# Side chains at the surface of Alpha N-terminal protein methyltransferase 1

The target is Alpha N-terminal protein methyltransferase 1 from Sordariomycetes, and the binder is a 70-residue minibinder.

Target sequence: MSNSQTPQPDSLIEAEKCKQYWETVDSSDNGMLGGVLSIMPSVSRIDLQGSRTFLARLNIGVKTGRQRIPRVLEGGAGIGRITEGLLLKLADQVDVVEPVVKFTDVLKGKPGVGEIHNVGLEQWRPSEGASYDLIWIQWCIGHLNDAEVVEFLERCKSVLDKEHGIIVFKENLSTWGQDKFDELDGSVTREDEKFQQLFKRAGLKIIKSDMQRGFPVVKNRQLLPLKMYALRPDISLMFEKGFLLSL

Starting binder sequence: MELDPDVKELLAKLVEIFSLKFESTDEDDGGKKRRFTLLPDGSISAIDSSSDSPAALAEDAADIVEILLA

The predicted pose of the binder on its target:
């Protein structure tokens, strides 16, 4: 049993410090996405391809003539790498949540970009009547504590399309044997077991998962493991509450 | 091995956009892993404490940059 005298890694997250860190970022360079991708071409390409493959296994595709989906929400959109490289190619509309206004300035006015919510994930609330066929959350959850992750996922669940809605969660896994707070950037890296626990607390079940593969390895160095999870509401909770008996 | 200033500037922009973390396995130390993050100044720093020498960290950083440039 873990030592209860040591603070849980997620309790070390300080929301205002995380916001201050990201607000010092300068994105005034109009070619920023292109410049950054020139130094990380393989990692971004491999990441996006892994995402496309995972979505294809969920019967969501980007090929001409495949089913397009009406509306996507992207959490932590940044400067739109995934927005433009994946989501706009498969959806009629992509709404984004990204606290840093400088990052989303490059997305304003792009065809298919809908609502832009410049708030942190923990503060985001869906617009009235919103419904999403896909919610994409990648590399952005480490600054939320466990309760905030659960609450965010509950809000995502509440606006999923009831027939086809899927949440895809793609995130680094801890290899420390425990959740790990990173004092350098103020984030927590979580274990697979912790994510399963959080999804369950949010009333979600994993319908498919897979590890991202293909990232470059140089000698004995590599990116941390990255896992994709497809989530849907866990209807077993409805059975426990007697919802099935009322049908 | 000092990084090219232009490369460091681009790496600093990467950290502004991406949450990238790396690991290294030390076969000589029982397969012990060391983990690293990319900092705003374009440097690569150890997430685990303190026992790394500057020379060992510089070698780690060069290999991590090579991963990105691949």
């Amino acid at each position: 049993m873990s030592n209860s005298q040591t603070p849980q890694p997620d309790s070390l997250i300080e929301a205002e410090k995380c916001k201050q860190y990201w607000e010092t970022v300068d994105s005034s360079d109009n070619g920023m996405l292109g410049g950054v991708l020139s130094i990380m071409p393989s990692v971004s390409r491999i990441d996006l391809q892994g995402s496309r493959t995972f979505l294809a296994r969920l019967n969501i595709g980007v090929k001409t003539g495949r089913q397009r989906i009406p509306r996507v929400l992207e959490g932590g959109a940044g400067i739109g790498r995934i927005t433009e490289g994946l989501l706009l190619k498969l959806a009629d509309q992509v709404d984004v949540v990204e606290p840093v206004v400088k990052f989303t300035d490059v997305l304003k006015g792009k065809p298919g970009v809908g609502e832009i919510h410049n708030v942190g994930l923990e503060q985001w609330r869906p617009s009235e009547g919103a419904s999403y066929d896909l919610i994409w959350i990648q590399w952005c959850i480490g600054h939320l504590n466990d309760a905030e992750v659960v609450e965010f996922l509950e809000r995502c669940k509440s606006v999923l399309d009831k027939e086809h809605g899927i949440i895809v969660f793609k995130e680094n896994l801890s290899t420390w044997g425990q959740d790990k707070f990173d004092e350098l950037d103020g984030s927590v890296t979580r274990e697979d077991e912790k994510f399963q626990q959080l999804f369950k607390r949010a009333g979600l079940k994993i319908i498919k998962s897979d590890m991202q593969r293909g990232f470059p390895v140089v000698k004995n160095r590599q990116l941390l493991p990255l896992k994709m999870y497809a989530l849907r509401p866990d209807i077993s909770l409805m059975f426990e509450k007697g919802f099935l008996l009322s049908l | 091995m000092e990084l090219d200033p232009d490369v460091k500037e681009l790496l600093a922009k990467l950290v502004e956009i991406f949450s990238l973390k790396f690991e290294s396995t030390d076969e000589d130390d029982g397969g012990k892993k060391r983990r690293f993050t990319l900092l705003p100044d374009g440097s690569i720093s150890a997430i685990d404490s303190s026992s790394d020498s500057p020379a060992a960290l510089a070698e780690d950083a060069a290999d991590i940059v090579e991963i990105l440039l691949a």

Every structure and every binding effect described here is a computer prediction; none has been measured in a laboratory.

## The loop after helix 1, and the first strand

What happens when p.Glu16Gln and p.Phe18Glu, in the loop after the binder's first helix, are combined with p.Asp63Ala in its second helix? The trio is predicted to boost binding and is carried forward. Gln16 rests on the target's Pro41, where Glu16 had touched Val25. Phe18 had packed against Val36, Met40 and Arg81; Glu18 at first only grazes Trp139. Ala63 gives up Asp63's salt bridges with Lys219 and Arg221 but still touches Val218 and Arg221. The binder also shifts on the target, and its Ser19 and Thr37 gain hydrogen bonds to Asp185 and Asp182. With three swaps and a new pose, the contacts don't show which change helps.

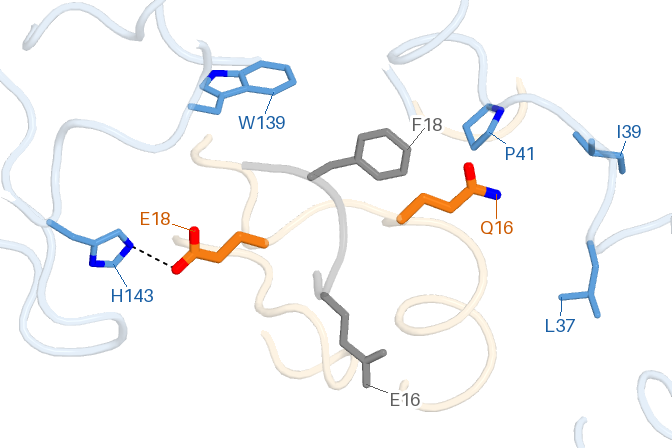
p.Phe18Glu and p.Glu16Gln, with the old side chains in gray, the new ones in orange and target residues including Ile39, Pro41 and Trp139 in blue. The close-ups each come from a single predicted structure, whose polar contacts are dashed; some don't hold up in repeat predictions, and the text doesn't count them.

Ser24 sits on the first strand, against the target's Arg221. Does p.Ser24Val suit that spot? The modelled interface improves, and Val24 joins the running best. It keeps the contact with Arg221 and adds one with Asn220, while the binder's Glu59 now reaches Lys219. The likely reason is size: valine offers more surface to pack than serine.

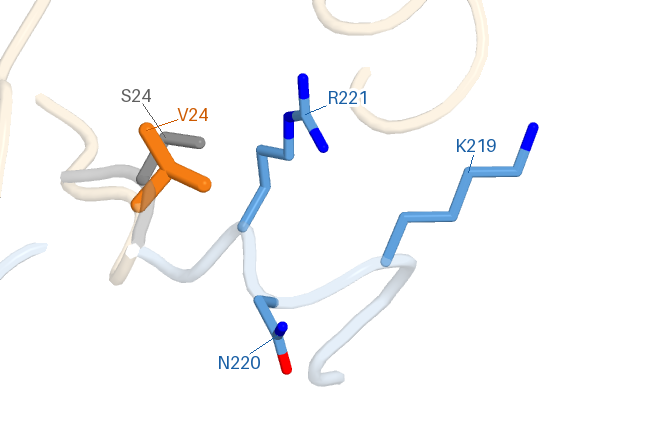
p.Ser24Val beside the target's Lys219, Asn220 and Arg221.

Can this stretch take p.Glu18Val, p.Glu23Arg and p.Thr25Ile together? Binding is predicted to diminish severely, and the model no longer places the binder with any confidence, so the running best stands. In that design, Glu18 forms a salt bridge with the target's Arg81, and Glu23 hydrogen-bonds to Thr175 and Gln222. Thr25 pairs with Asn220 through the backbone. Removing two acidic side chains that have charged or polar partners probably hurts, though the swaps can't be judged separately.

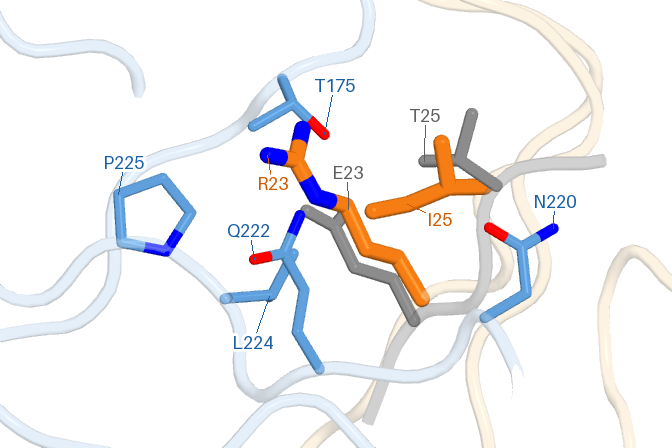
p.Glu23Arg and p.Thr25Ile near the target's Thr175, Asn220, Gln222 and Leu224.

## The second strand, and the charged centre of the first

Leu39, on the second strand, packs against the target's Leu184. What does p.Leu39Arg do there? Predicted binding hardly moves, and the swap is not kept. Arg39 sits loosely near Tyr21, Leu184 and Asp185. Elsewhere, the binder's Asp48 gains packing on Trp176, while Ser19 loses its hydrogen bond to Asp185 and Val24 its contact with Asn220. These small gains and losses may roughly cancel.

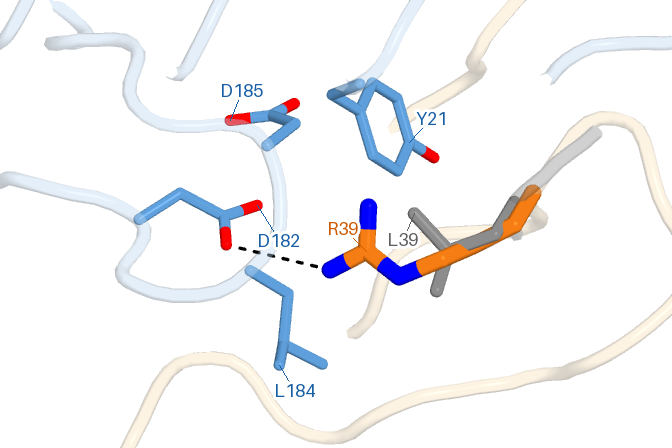
p.Leu39Arg with the target's Tyr21, Asp182, Leu184 and Asp185.

How does the design respond to p.Leu14Tyr in the first helix and p.Lys21Phe on the first strand? The modelled interface deteriorates drastically, with no dependable pose, and both swaps are dropped. Leu14 had a backbone hydrogen bond with the target's Met40. Lys21 had salt bridges with Asp182 and Asp185, plus a backbone pairing with Leu224. Phenylalanine has no charge to offer those two acids, which is a plausible cause, but Tyr14 may share the blame.

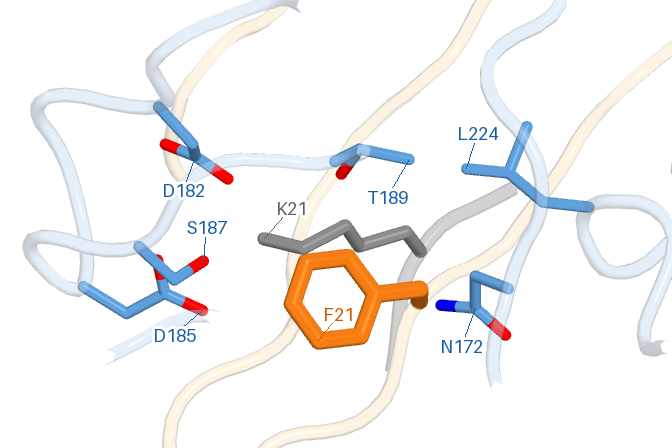
p.Lys21Phe, laid onto the earlier design's pose, near the target's Asp182, Asp185 and Leu224.

Next come p.Phe22Tyr and p.Glu23Trp on the first strand, with p.Asp60Asn in the second helix. Are these gentler on the interface? They are not: a large loss of binding is predicted, again without a trustworthy pose, and the running best is unchanged. Phe22 had packed on the target's Gln222 and Leu223, Glu23 had bonded to Thr175 and Gln222, and Asp60 had formed a salt bridge with Arg221. Asparagine is neutral and can't keep that salt bridge, which may contribute, but the step doesn't separate the three effects.

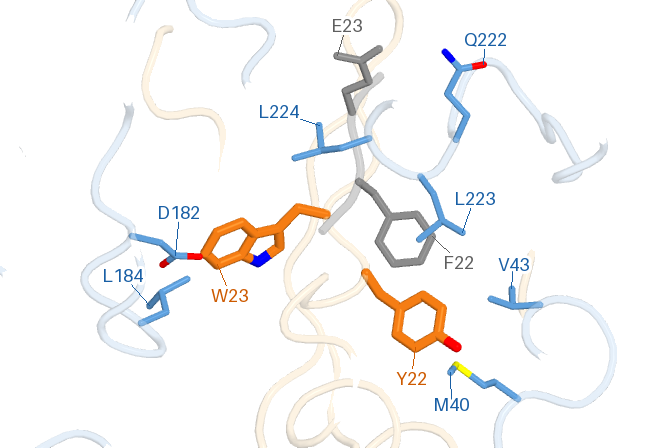
p.Glu23Trp and p.Phe22Tyr, laid onto the earlier design's pose, with target residues including Gln222, Leu223 and Leu224.

## The second helix, and the greasy end of the first strand

Glu59 also forms a salt bridge with the target's Arg221, and it packs on Lys219. Does p.Glu59Ala change much? The prediction stays level, and the swap is set aside. Ala59 scarcely reaches Arg221, and Val24 loses its contact with Asn220. The binder's Asp60 also pairs with Arg221, which may explain why losing Glu59 costs so little.

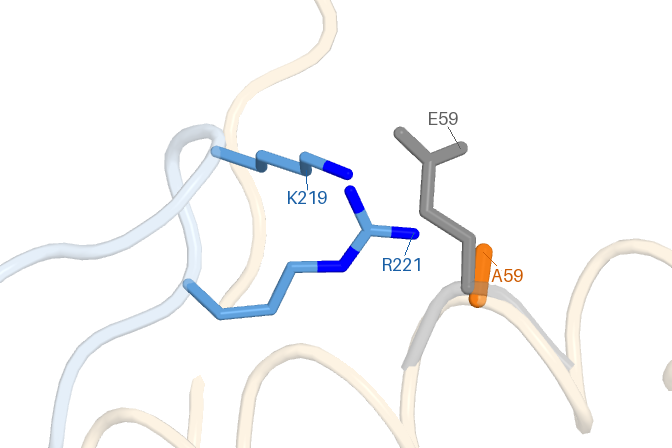
p.Glu59Ala beside the target's Lys219 and Arg221.

Leu20 starts the first strand, packed among the target's Met40, Trp139 and Leu223. Can p.Leu20Glu work in its place? On its own, this swap is predicted to diminish binding drastically, and the confident pose disappears; Leu20 stays. The natural inference is that a charged side chain is a poor match for such nonpolar surroundings.

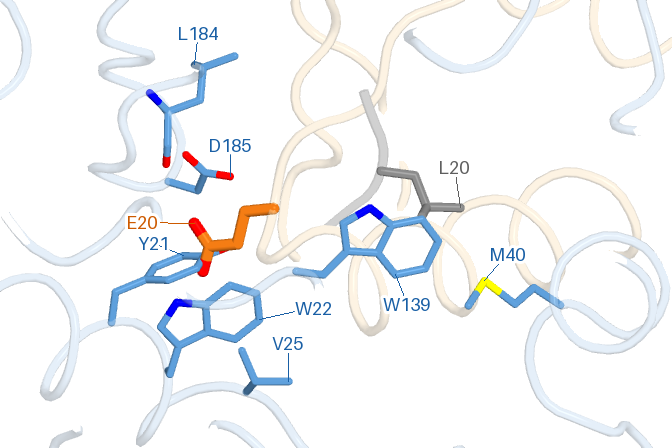
p.Leu20Glu, laid onto the earlier design's pose, among target residues including Met40 and Trp139.

What if p.Lys21Phe is tried in other company, with p.Lys13Val in the first helix and p.Ala70Phe at the chain's end? The modelled interface collapses, no reliable pose emerges, and nothing is carried forward. Lys13 had only brushed the target's Leu37, and Ala70 had lain lightly near Ser42, Arg45 and Pro216. Lys21 had the strongest contacts to lose, its salt bridges with Asp182 and Asp185. That makes it the likelier culprit, though Phe70 adds considerable bulk and can't be excluded.

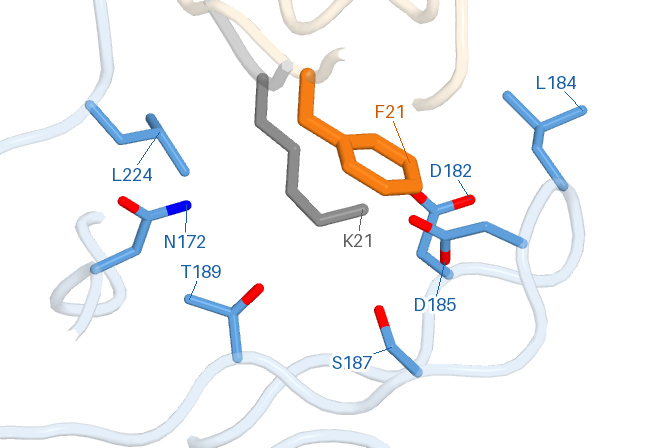
p.Lys21Phe, laid onto the earlier design's pose, near target residues including Asp182, Asp185 and Leu224.

Would a closer relative of leucine do at position 20, as in p.Leu20Ile? Predicted binding falls, though the pose survives, and leucine is retained. Ile20 still packs on the target's Leu223 but loses Met40 and Trp139. Both side chains are nonpolar and equal in atom count, so the difference probably lies in shape: isoleucine branches closer to the backbone.

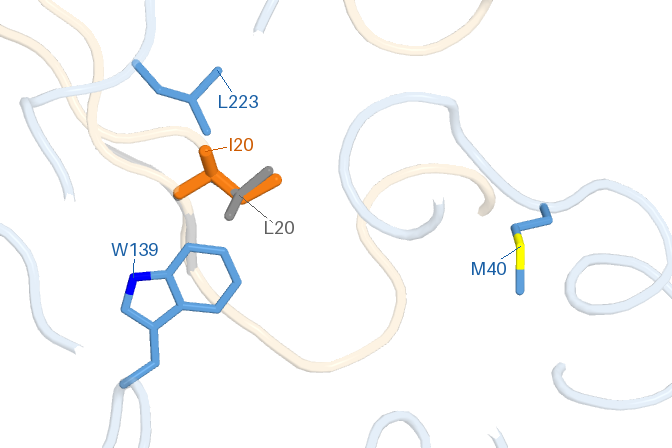
p.Leu20Ile with the target's Met40, Trp139 and Leu223.

Three conservative swaps follow: p.Thr25Ser on the first strand, and p.Glu59Asp and p.Leu68Ile in the second helix. Do they pass unnoticed? Binding is predicted to weaken, and the running best holds. Ser25 loses the backbone pairing with the target's Asn220. Asp59 trades the salt bridge with Arg221 for one with Lys219. Ile68 keeps its backbone bonding to Ser42 but no longer packs on Val43. That lost packing may matter, but the step can't single out one swap.

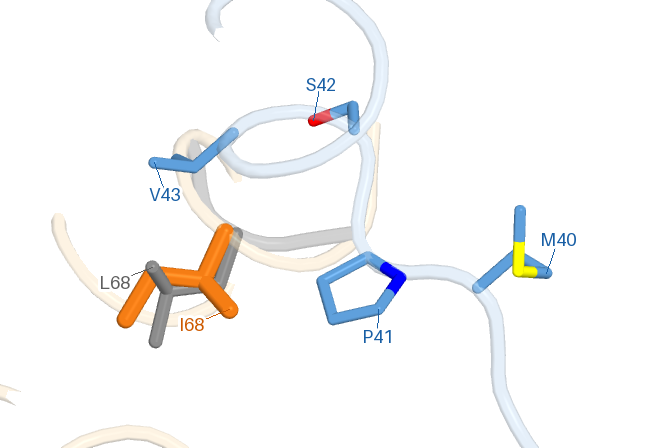
p.Leu68Ile near the target's Met40, Pro41, Ser42 and Val43.

## Around Pro40, and the rim beside Tyr21

Pro40 follows the second strand and packs on the target's Tyr21, Trp22 and Val25. What comes of p.Pro40Val, paired with p.Asp60Tyr in the second helix? A severe loss is predicted, the binder has no convincing placement, and neither swap is kept. Tyr60 lacks the negative charge that Asp60 presents to Arg221, a probable part of the problem. How much Val40 adds is unknown.

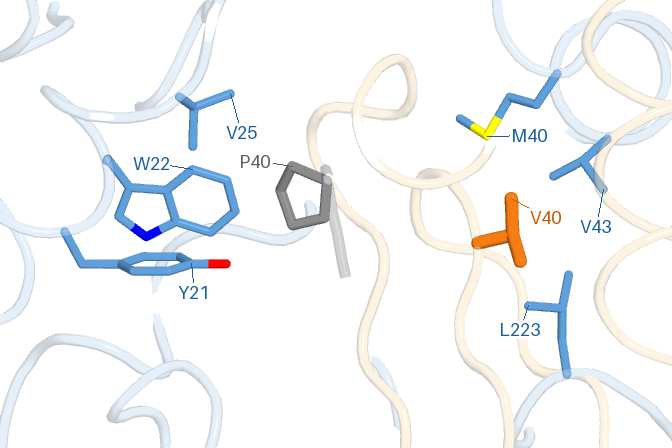
p.Pro40Val, laid onto the earlier design's pose, near target residues including Tyr21, Trp22 and Val25.

Ala46, on the third strand, comes only loosely near the target's Leu184. Could p.Ala46Tyr make more of the position? The swap is predicted to be neutral, and alanine remains. Tyr46 settles against no target residue, and Glu59 loses its packing on Lys219. Extra size probably brings nothing here because it finds no partner.

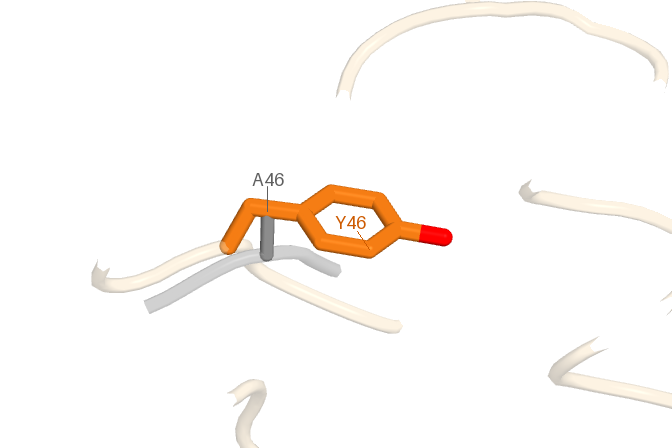
p.Ala46Tyr, with no target residue close enough to be drawn.

Arg39 returns, now alongside p.Ser19Thr in the loop after the first helix. Does the pairing p.Ser19Thr with p.Leu39Arg behave differently from Arg39 alone? It does: the pair is predicted to boost binding and becomes the running best. Thr19 still packs on the target's Trp22, but hydrogen-bonds to Tyr21 where Ser19 had bonded to Asp185. Arg39 now packs on Tyr21, having left Leu184. Gln16 also gains a hydrogen bond to Ser44 and packing on Arg81, while Val24 loses Asn220. Since Arg39 alone was neutral, Thr19 seems to matter, either by itself or in partnership with Arg39.

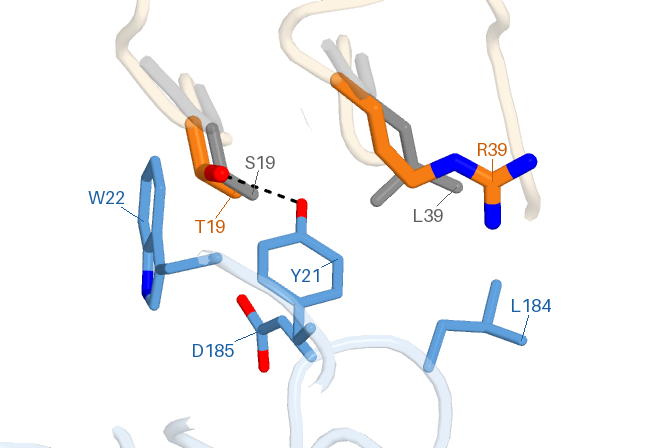
p.Ser19Thr and p.Leu39Arg with the target's Tyr21, Trp22, Leu184 and Asp185.

With Gln16 now bonded to Ser44, is p.Gln16Val a fair exchange? The modelled interface deteriorates, so glutamine stays. Val16 still packs on the target's Pro41 and Arg81, and Val24 regains Asn220, but the hydrogen bond to Ser44 is gone. Valine's side chain can't form one, which is the simplest explanation.

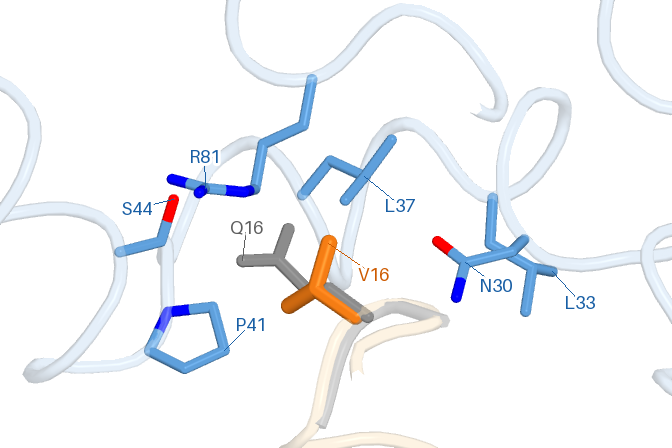
p.Gln16Val near target residues including Pro41, Ser44 and Arg81.

## The whole interface

The overall best is the design with Thr19 and Arg39, which also carries Gln16, Glu18, Val24 and Ala63. It is predicted to bind far better than the starting design, with a confident pose.

Final binder sequence: MELDPDVKELLAKLVQIETLKFEVTDEDDGGKKRRFTLRPDGSISAIDSSSDSPAALAEDAAAIVEILLA

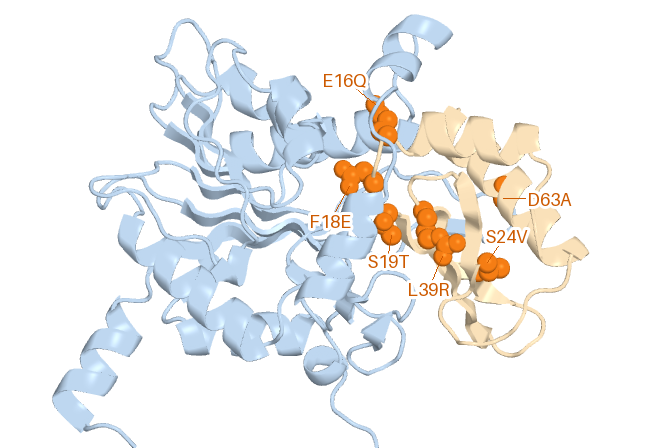
The whole final complex, with the target in pale blue, the binder in pale orange and the side chains that differ from the start as orange spheres.

## What this target wants from a binder

The predictions favor a first strand that alternates its chemistry. Position 20 needs leucine, to fill the nonpolar site around the target's Met40, Trp139 and Leu223; glutamate fails badly there, and even isoleucine falls short. Position 21 favors a positive charge facing Asp182 and Asp185. Phenylalanine there was part of two severe losses, though never alone. Glu23, bonded to Thr175 and Gln222, is best kept, with the same caution about grouped swaps.

Around the target's Arg221, a negative charge at position 60 looks valuable: both neutral replacements came in steps that lost heavily, each with other swaps. Glu59 appears more dispensable, since alanine is neutral there. Valine at position 24 adds useful packing beside the same arginine.

In the loop after the first helix, position 16 favors glutamine, which can both pack on Pro41 and bond to Ser44. Glu18 suits the positive charge of Arg81, though its own contribution was never isolated. Near Tyr21, threonine at 19 and arginine at 39 work as a pair, while Pro40 is safest left alone.

The things to avoid are charge in the nonpolar site, loss of charge opposite the target's charged residues, and bulk where, as at position 46, nothing waits to meet it.